Q: The target is a bacterial polyketide cyclase: MKNKNKLDGYEHLVKPHWSADELNNLKIVTGFLQTLRSLEFDSLLTEYGSHPYIQHNIGMENGVQGVVKEGRKALKQFPEFSIEAKHVYVDGEFVIIHSHMTAKAAHHGIDSRGLNVIDIWKVSDGKIVEHWDSIQPLDFGGRLFSLFTGGTVKNGNGRF

The starting minibinder is: SEEDEAIIEASAALSKILKKLVKLRKAGASKKKVKKVAKKLLKKLAKKYVKYEEDWTPLDMARLVFYKIEREYEAAMGGEPLENPFD

Backbone model:
């Protein structure tokens, strides 16, 4: 964890009942997401990519390398892409973030636009080792974006 | 609904565009030629359907549909990427 405040932007979502280990697990995930959004892909690979990362999103390859590959593409095409965390849950090794994702700044915060996303990470021994997601499209663009998901499989890990 | 019908139409049109690009490349067209054809076809599709997405330009819609179709093209072409005409 290189950044001084890994919880920046998440403080209002932190729950007082989490253990120190659970809070640390959240910090690992939020640090990962901050590094990705800052386009610090070399840092992502160095800090999070030295161990297995099992991916269950069928559109991404395994490993942090898969996240970097898709992150480069997405943020190049949609430089205003926004992820707004709405809820965070931590239960032992599992970090769950419920987010609203939008491709245009004009859509940020508009309930009926973009994607409704749940991401689940497993953190083991201070390392992100596994990821799942579930994505509900909310508008025309999101629905069209989702339409081709069943035809492309980039990993063999199953969806659950 | 009218939007539901538009999604179905847009999806079918994207599928036809994908098949055309794959066929064109496999028939020997250069990567540059495929890129040019992709630009023309995706811009046309985007102009037709952008009205269903508030605050998007036709270019925004073209970028969305390119982002999706490149994934399917890469899979169909054994890993060969589709060059992005909207950079």
């Amino acid at each position: 964890m290189k950044n001084k405040n890994k919880l920046d932007g998440y403080e209002h979502l932190v729950k007082p009942h989490w253990s120190a280990d659970e809070l640390n697990n959240l910090k690992i995930v939020t640090g990962f997401l901050q590094t990705l959004r800052s386009l610090e892909f070399d840092s992502l690979l160095t800090e999070y990519g030295s161990h297995p990362y099992i991916q269950h999103n069928i559109g991404m390859e395994n490993g942090v390398q898969g996240v970097v590959k898709e992150g480069r593409k997405a943020l190049k095409q949609f430089p205003e892409f926004s992820i707004e965390a709405k809820h965070v849950y931590v239960d032992g090794e599992f970090v769950i973030i419920h987010s609203h994702m939008t491709a245009k700044a004009a859509h940020h915060g508009i309930d009926s636009r973009g994607l409704n996303v749940i991401d689940i990470w497993k953190v083991s021994d201070g390392k992100i080792v596994e990821h799942w997601d579930s994505i509900q499209p909310l508008d025309f663009g999101g629905r069209l974006f989702s339409l081709f998901t069943g035809g492309t499989v980039k990993n063999g890990n199953g969806r659950f | 609904s009218e939007e539901d019908e538009a999604i179905i139409e847009a999806s079918a049109a994207l599928s036809k565009i994908l098949k055309k690009l794959v066929k064109l490349r496999k028939a020997g067209a250069s990567k540059k030629k495929v890129k040019k054809v992709a630009k023309k076809l995706l811009k046309k599709l985007a102009k037709k359907y952008v009205k269903y997405e508030e605050d998007w330009t036709p270019l925004d819609m073209a970028r969305l549909v390119f982002y999706k179709i490149e994934r399917e093209y890469e899979a169909a072409m054994g890993g060969e990427p589709l060059e992005n005409p909207f950079d």

A: All structures and outcomes here come from computation, not experiment.

Q: Binder Asp55 touches target Ala106, Lys68 meets target Phe145 and Phe148, and Arg71 pairs with target Glu70. Should I prioritize D55K, K68Y and R71G?

A: No, predicted binding falls sharply. No reliable pose emerges, though losing the arginine's salt bridge may contribute.

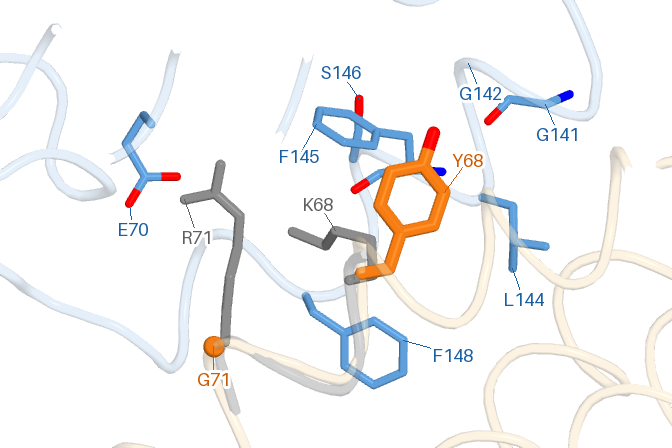
K68Y and R71G overlaid on the parent's pose near target Glu70 and Phe145, with old side chains gray, new ones orange and target residues blue. Each close-up shows one of several predicted models, with close polar atoms joined by dashes; a bond that most other predictions lack is treated as absent in the text.

Q: Binder Glu74 pairs with target Lys69, Lys73 and Lys154, while Asn84 grazes target Gln77. Do R71G, E74K and N84S improve attachment?

A: No, it is predicted to weaken. The placement is uncertain, but those lysines would plausibly repel another.

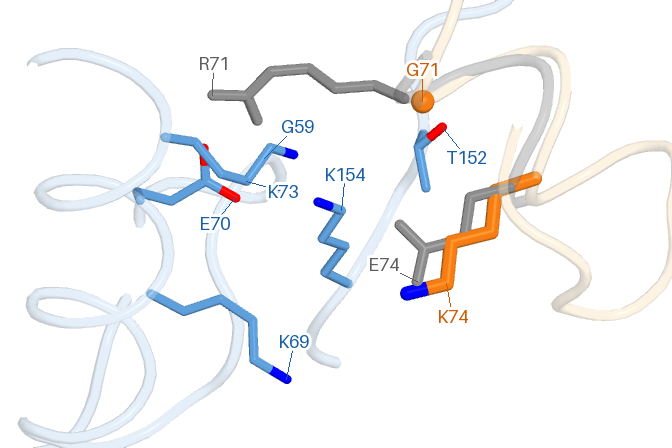
R71G and E74K near target Lys69, Glu70, Lys73 and Lys154.

Q: Binder Ala6 touches target Phe140, Glu72 meets target Phe148 and Thr152, and Phe66 has no steady partner. How do A6E, F66N and E72L affect complex formation?

A: It is predicted to be strongly disfavoured, with no dependable structure to show why.

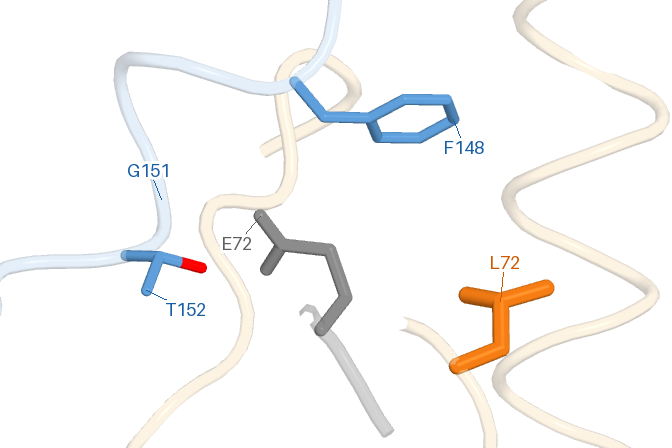
E72L overlaid on the parent's pose near target Phe148 and Thr152.

Q: Binder Ile7 touches target Phe140, Arg143 and Leu144. Binder Glu53 pairs with target Arg113 but sits near target Asp139, and Lys68 lies against the target's phenylalanines. Should I prioritize I7V, E53Q and K68M?

A: Yes, predicted binding rises greatly, and this becomes the parent for further changes. Binder Gln53 hydrogen-bonds to target Asp139, Met68 nestles against target Leu144, Phe145 and Phe148, and Val7 retains target Phe140 and Arg143. Relieving repulsion and removing a charge from a greasy patch probably help, though their shares cannot be separated.

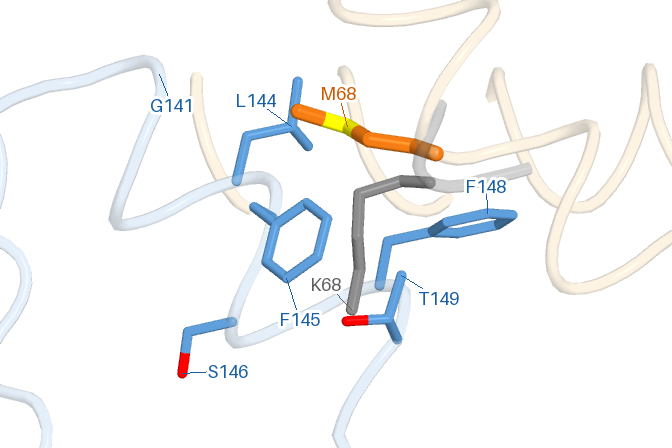
K68M near target Leu144, Phe145 and Phe148.

Q: Binder Gln53 also bonds to the backbone of target Gly141, Asp55 grazes target Ala106, and Glu72 bonds to target Thr152. Is attachment better after Q53F, D55Y and E72Q?

A: No, it is expected to be far weaker. The pose is unresolved, but a phenyl ring cannot supply glutamine's hydrogen bonds.

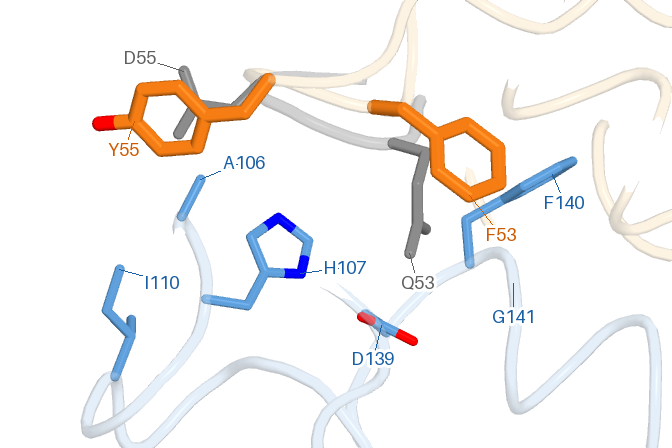
Q53F and D55Y overlaid on the parent's pose near target Ala106, His107 and Asp139.

Q: Binder Met61 rests on target Phe140, and Leu64 on target Phe78 and Gly141. What do M61E, L64N and E72M do to the complex?

A: They strongly disfavour it in the prediction. Binder Glu61 and Asn64 scarcely reach the target, and Met72 keeps only target Phe148. Polar replacements probably suit this hydrophobic surface poorly.

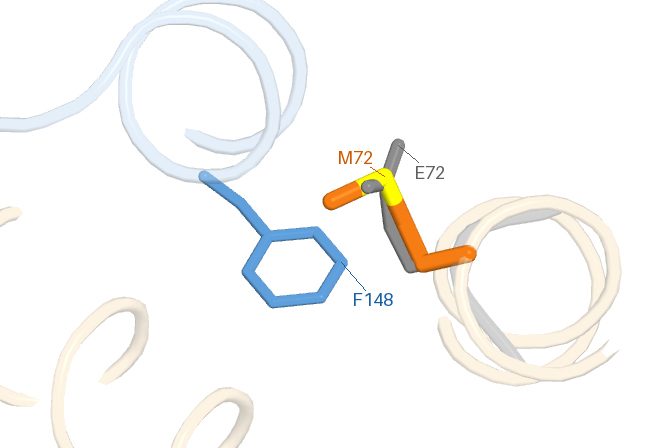
E72M near target Phe148, with the parent overlaid on the new pose.

Q: Binder Leu18 grazes target Phe148, and Asp60 forms a salt bridge with target Lys104. Do L18M, D60Q and E72H deserve priority?

A: No, computed binding drops steeply. Binder His72 still bonds to target Thr152, but Gln60 replaces the bridge with a hydrogen bond, and binder Glu70 loses its bridge to target Lys73. Weaker charge pairing may be responsible.

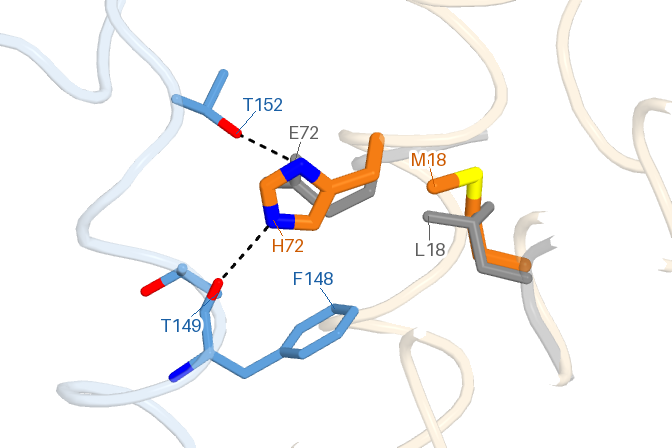
E72H and L18M near target Phe148, Thr149 and Thr152.

Q: Binder Glu3 pairs with target Arg143, Leu64 touches target Phe78, and Phe66 skims target Gln77. Do E3Q, L64E and F66W tighten attachment?

A: No, modelled attachment weakens. Binder Trp66 settles against target Gln77, but Gln3 trades a salt bridge for a hydrogen bond, and Glu64 puts a probably costly charge against target Phe78.

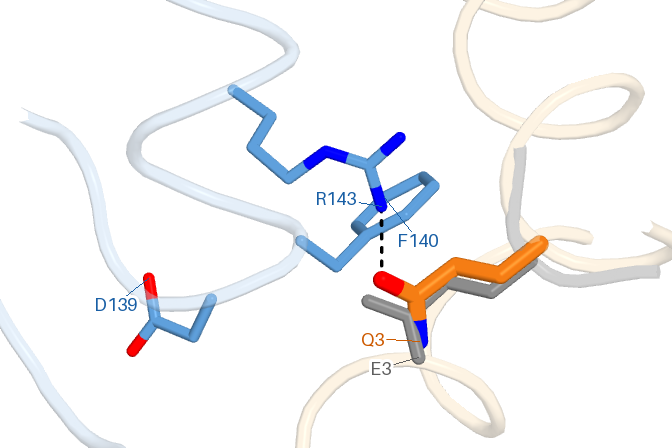
E3Q near target Phe140 and Arg143.

Q: Binder Arg71 bonds to target Glu70 and the Gly59 backbone, while Glu72 contacts target Phe148, Thr149 and Thr152. How does the complex fare with L18F, R71E and E72Q?

A: It is predicted to form less readily. Binder Glu71 gains bridges to target Lys73 and Lys154 but approaches the target's negative Glu70, while Gln72 keeps only target Phe148. The costs apparently outweigh the gains.

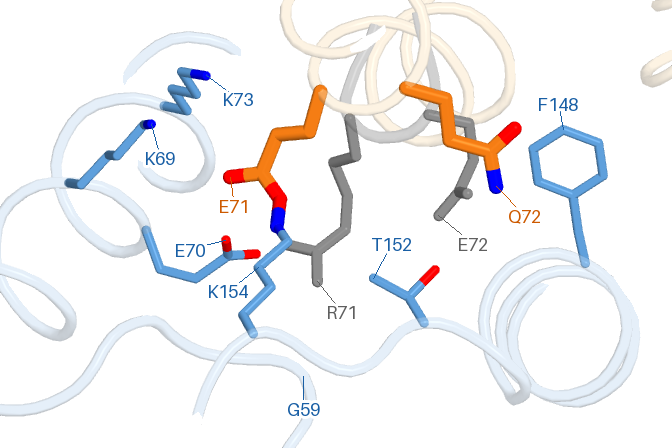
R71E and E72Q near target Glu70, Lys73, Phe148 and Lys154.

Q: Binder Ile8 and Ile69 brush target Leu147 and Phe148 respectively, and Asp60 holds target Lys104. Should I prioritize I8V, D60R and I69H?

A: No, predicted binding is much lower. Binder Val8 meets target Leu147, but Arg60 finds no steady partner and Glu54 loses its bonds to target His107 and Arg113. The charge reversal is a likely cause.

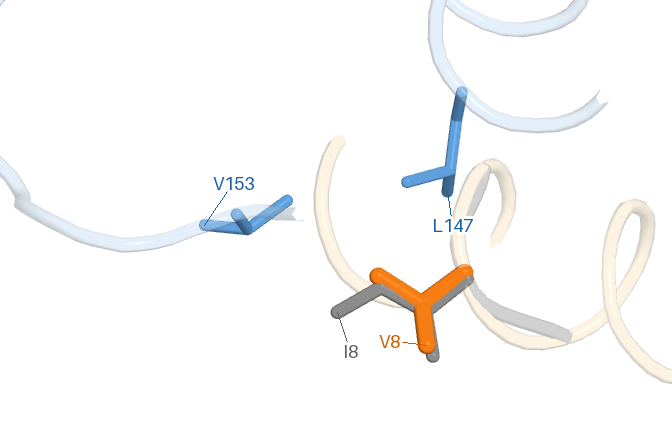
I8V near target Leu147 and Val153, with the parent overlaid on the new pose.

Q: Binder Val7 touches target Phe140 and Arg143, and Glu54 bonds to target His107 and Arg113. Does attachment improve with V7A, E54D and D60G?

A: No, it is computed to be far poorer. Binder Ala7 and Asp54 keep those partners, but Gly60 loses target Lys104 and the binder shifts. The missing bridge may matter again, and glycine may loosen the helix.

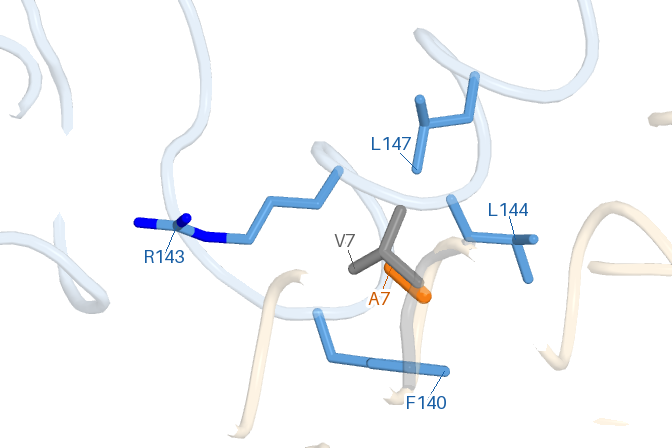
V7A near target Phe140 and Arg143, with the parent overlaid on the new pose.

Q: Binder Arg63 only brushes target Gln77, whereas Glu54 pairs with target Arg113. What is predicted for E54I, R63Q and I69N?

A: Complex formation is strongly disfavoured. There is no trustworthy pose, although isoleucine cannot preserve that salt bridge.

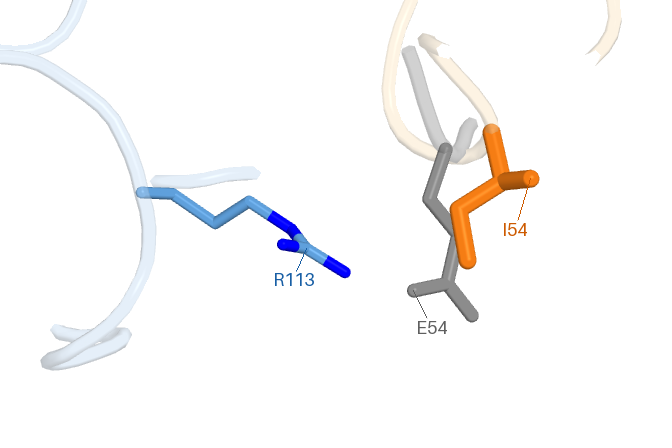
E54I overlaid on the parent's pose near target Arg113.

Q: Binder Glu3, Leu64 and Glu72 contact target Arg143, Phe78 and Thr152 respectively. Are E3L, L64I and E72L worth prioritizing?

A: No, expected binding falls a long way. The binder moves, with Leu3 against target Ser112, Phe140 and Arg143, Ile64 disengaged and Leu72 touching only target Phe148. Lost polar bonds and isoleucine's different branching could both hurt.

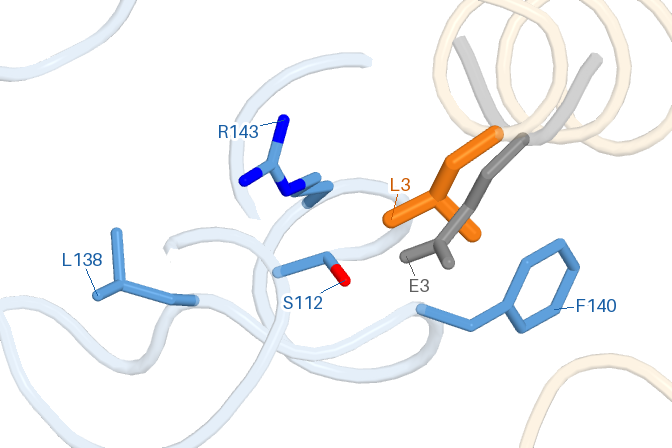
E3L near target Ser112, Phe140 and Arg143, with the parent overlaid on the new pose.

Q: Binder Met68 lies on target Leu144, Phe145 and Phe148, one turn from Leu64. Do R63G, L64I and M68E strengthen attachment?

A: No, it is predicted to weaken greatly. Binder Ile64 hardly reaches target Phe78, and Glu68 sits against two aromatic rings, where shielding its charge from water is probably costly.

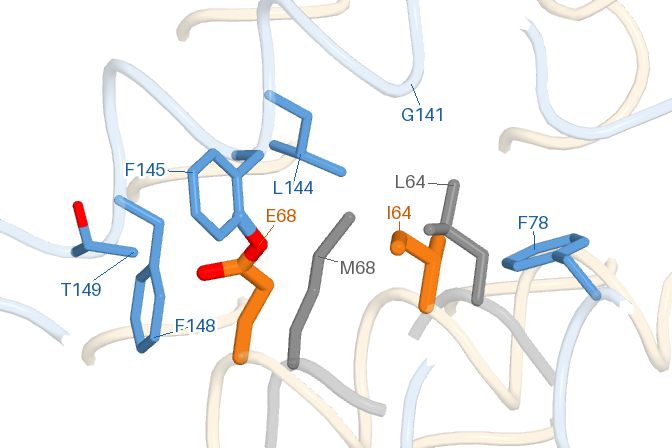
M68E and L64I near target Phe78, Leu144, Phe145 and Phe148.

Q: Binder Val22, Leu45 and Pro58, one in each helix, make no lasting target contact. How do V22K, L45A and P58E affect complex formation?

A: It is predicted to be favoured, so all three join the parent. The new residues also lack steady partners, though binder Met68 gains target Thr149. Contacts explain little here; an effect on the binder's own helices is possible.

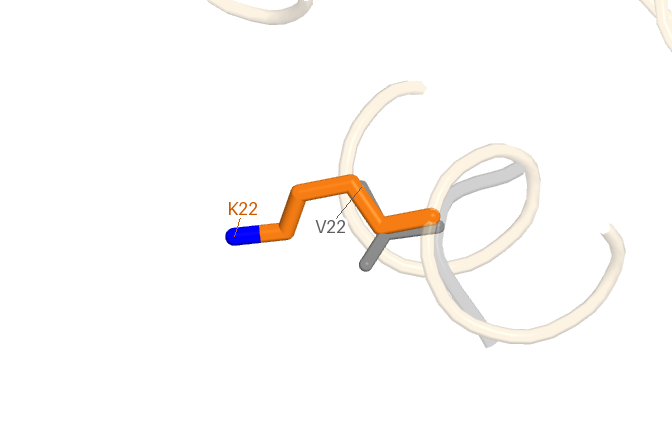
V22K, with no target residue close enough to draw.

Q: Binder Ala6 grazes target Phe140, Ser11 touches target Leu147, and Gln53 bonds to target Asp139 and Gly141. Should I prioritize A6M, S11V and Q53L?

A: No, predicted binding falls. Binder Val11 adds target Phe148 and Leu53 reaches target Phe140, but this packing seemingly cannot repay the lost hydrogen bonds.

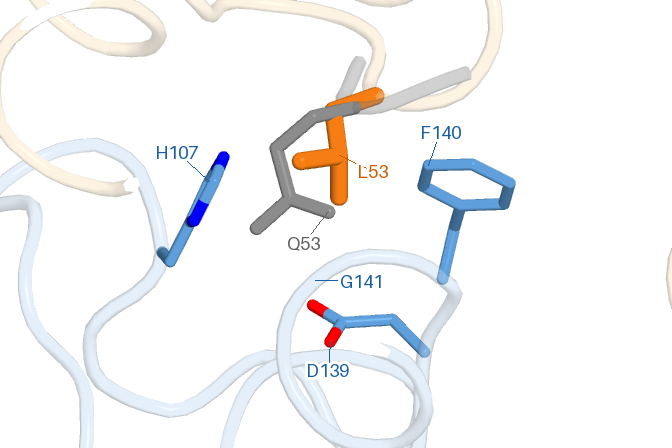
Q53L near target Asp139, Phe140 and Gly141.

Q: Binder Arg63 now rests on target Gln77, binder Glu70 pairs with target Lys73, and Glu72 bonds to target Thr152. Is attachment better with R63I, E70Q and E72V?

A: No, it is modelled as much weaker. Binder Ile63 and Gln70 disengage, and Val72 retains only target Phe148, suggesting that these polar contacts matter.

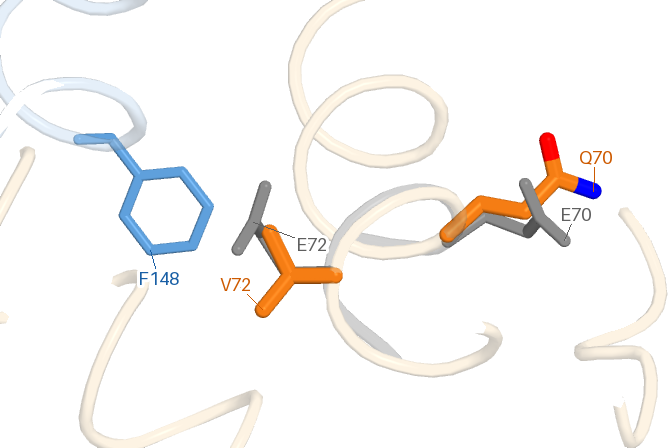
E72V and E70Q with target Phe148, the parent overlaid on the new pose.

Q: Which design comes out best overall?

A: The one carrying I7V, V22K, L45A, E53Q, P58E and K68M, predicted to bind far better than the start: SEEDEAVIEASAALSKILKKLKKLRKAGASKKKVKKVAKKLLKKAAKKYVKYQEDWTELDMARLVFYMIEREYEAAMGGEPLENPFD

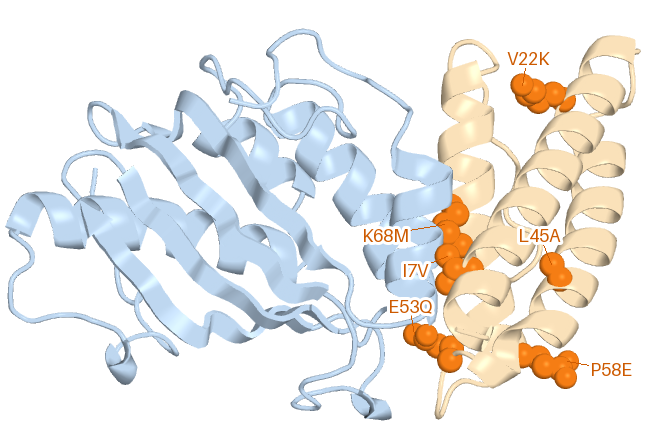
The final complex, with the target pale blue, the binder pale orange and changed side chains as orange spheres.

Q: What does this target want from a binder?

A: The predictions favour a hydrophobic centre: binder Met68 on target Leu144, Phe145 and Phe148, Leu64 on target Phe78, and Val7 and Met61 on target Phe140. Binder Trp56 and Tyr67 add broad contacts, though no trial tests them.

Around that centre, they favour matched polar partners: neutral binder Gln53 with target Asp139, Glu72 with target Thr152, and Arg71 with target Glu70. The binder's acidic Glu3, Glu54, Asp60, Glu70 and Glu74 pair with target Arg143, Arg113, Lys104, Lys73 and Lys69 respectively.

They argue against charge at binder positions 61, 64 and 68, isoleucine at 64, hydrophobic residues at 53, and replacing Asp60, Arg71 or Glu72. Because every trial combines changes, each of these preferences remains an inference.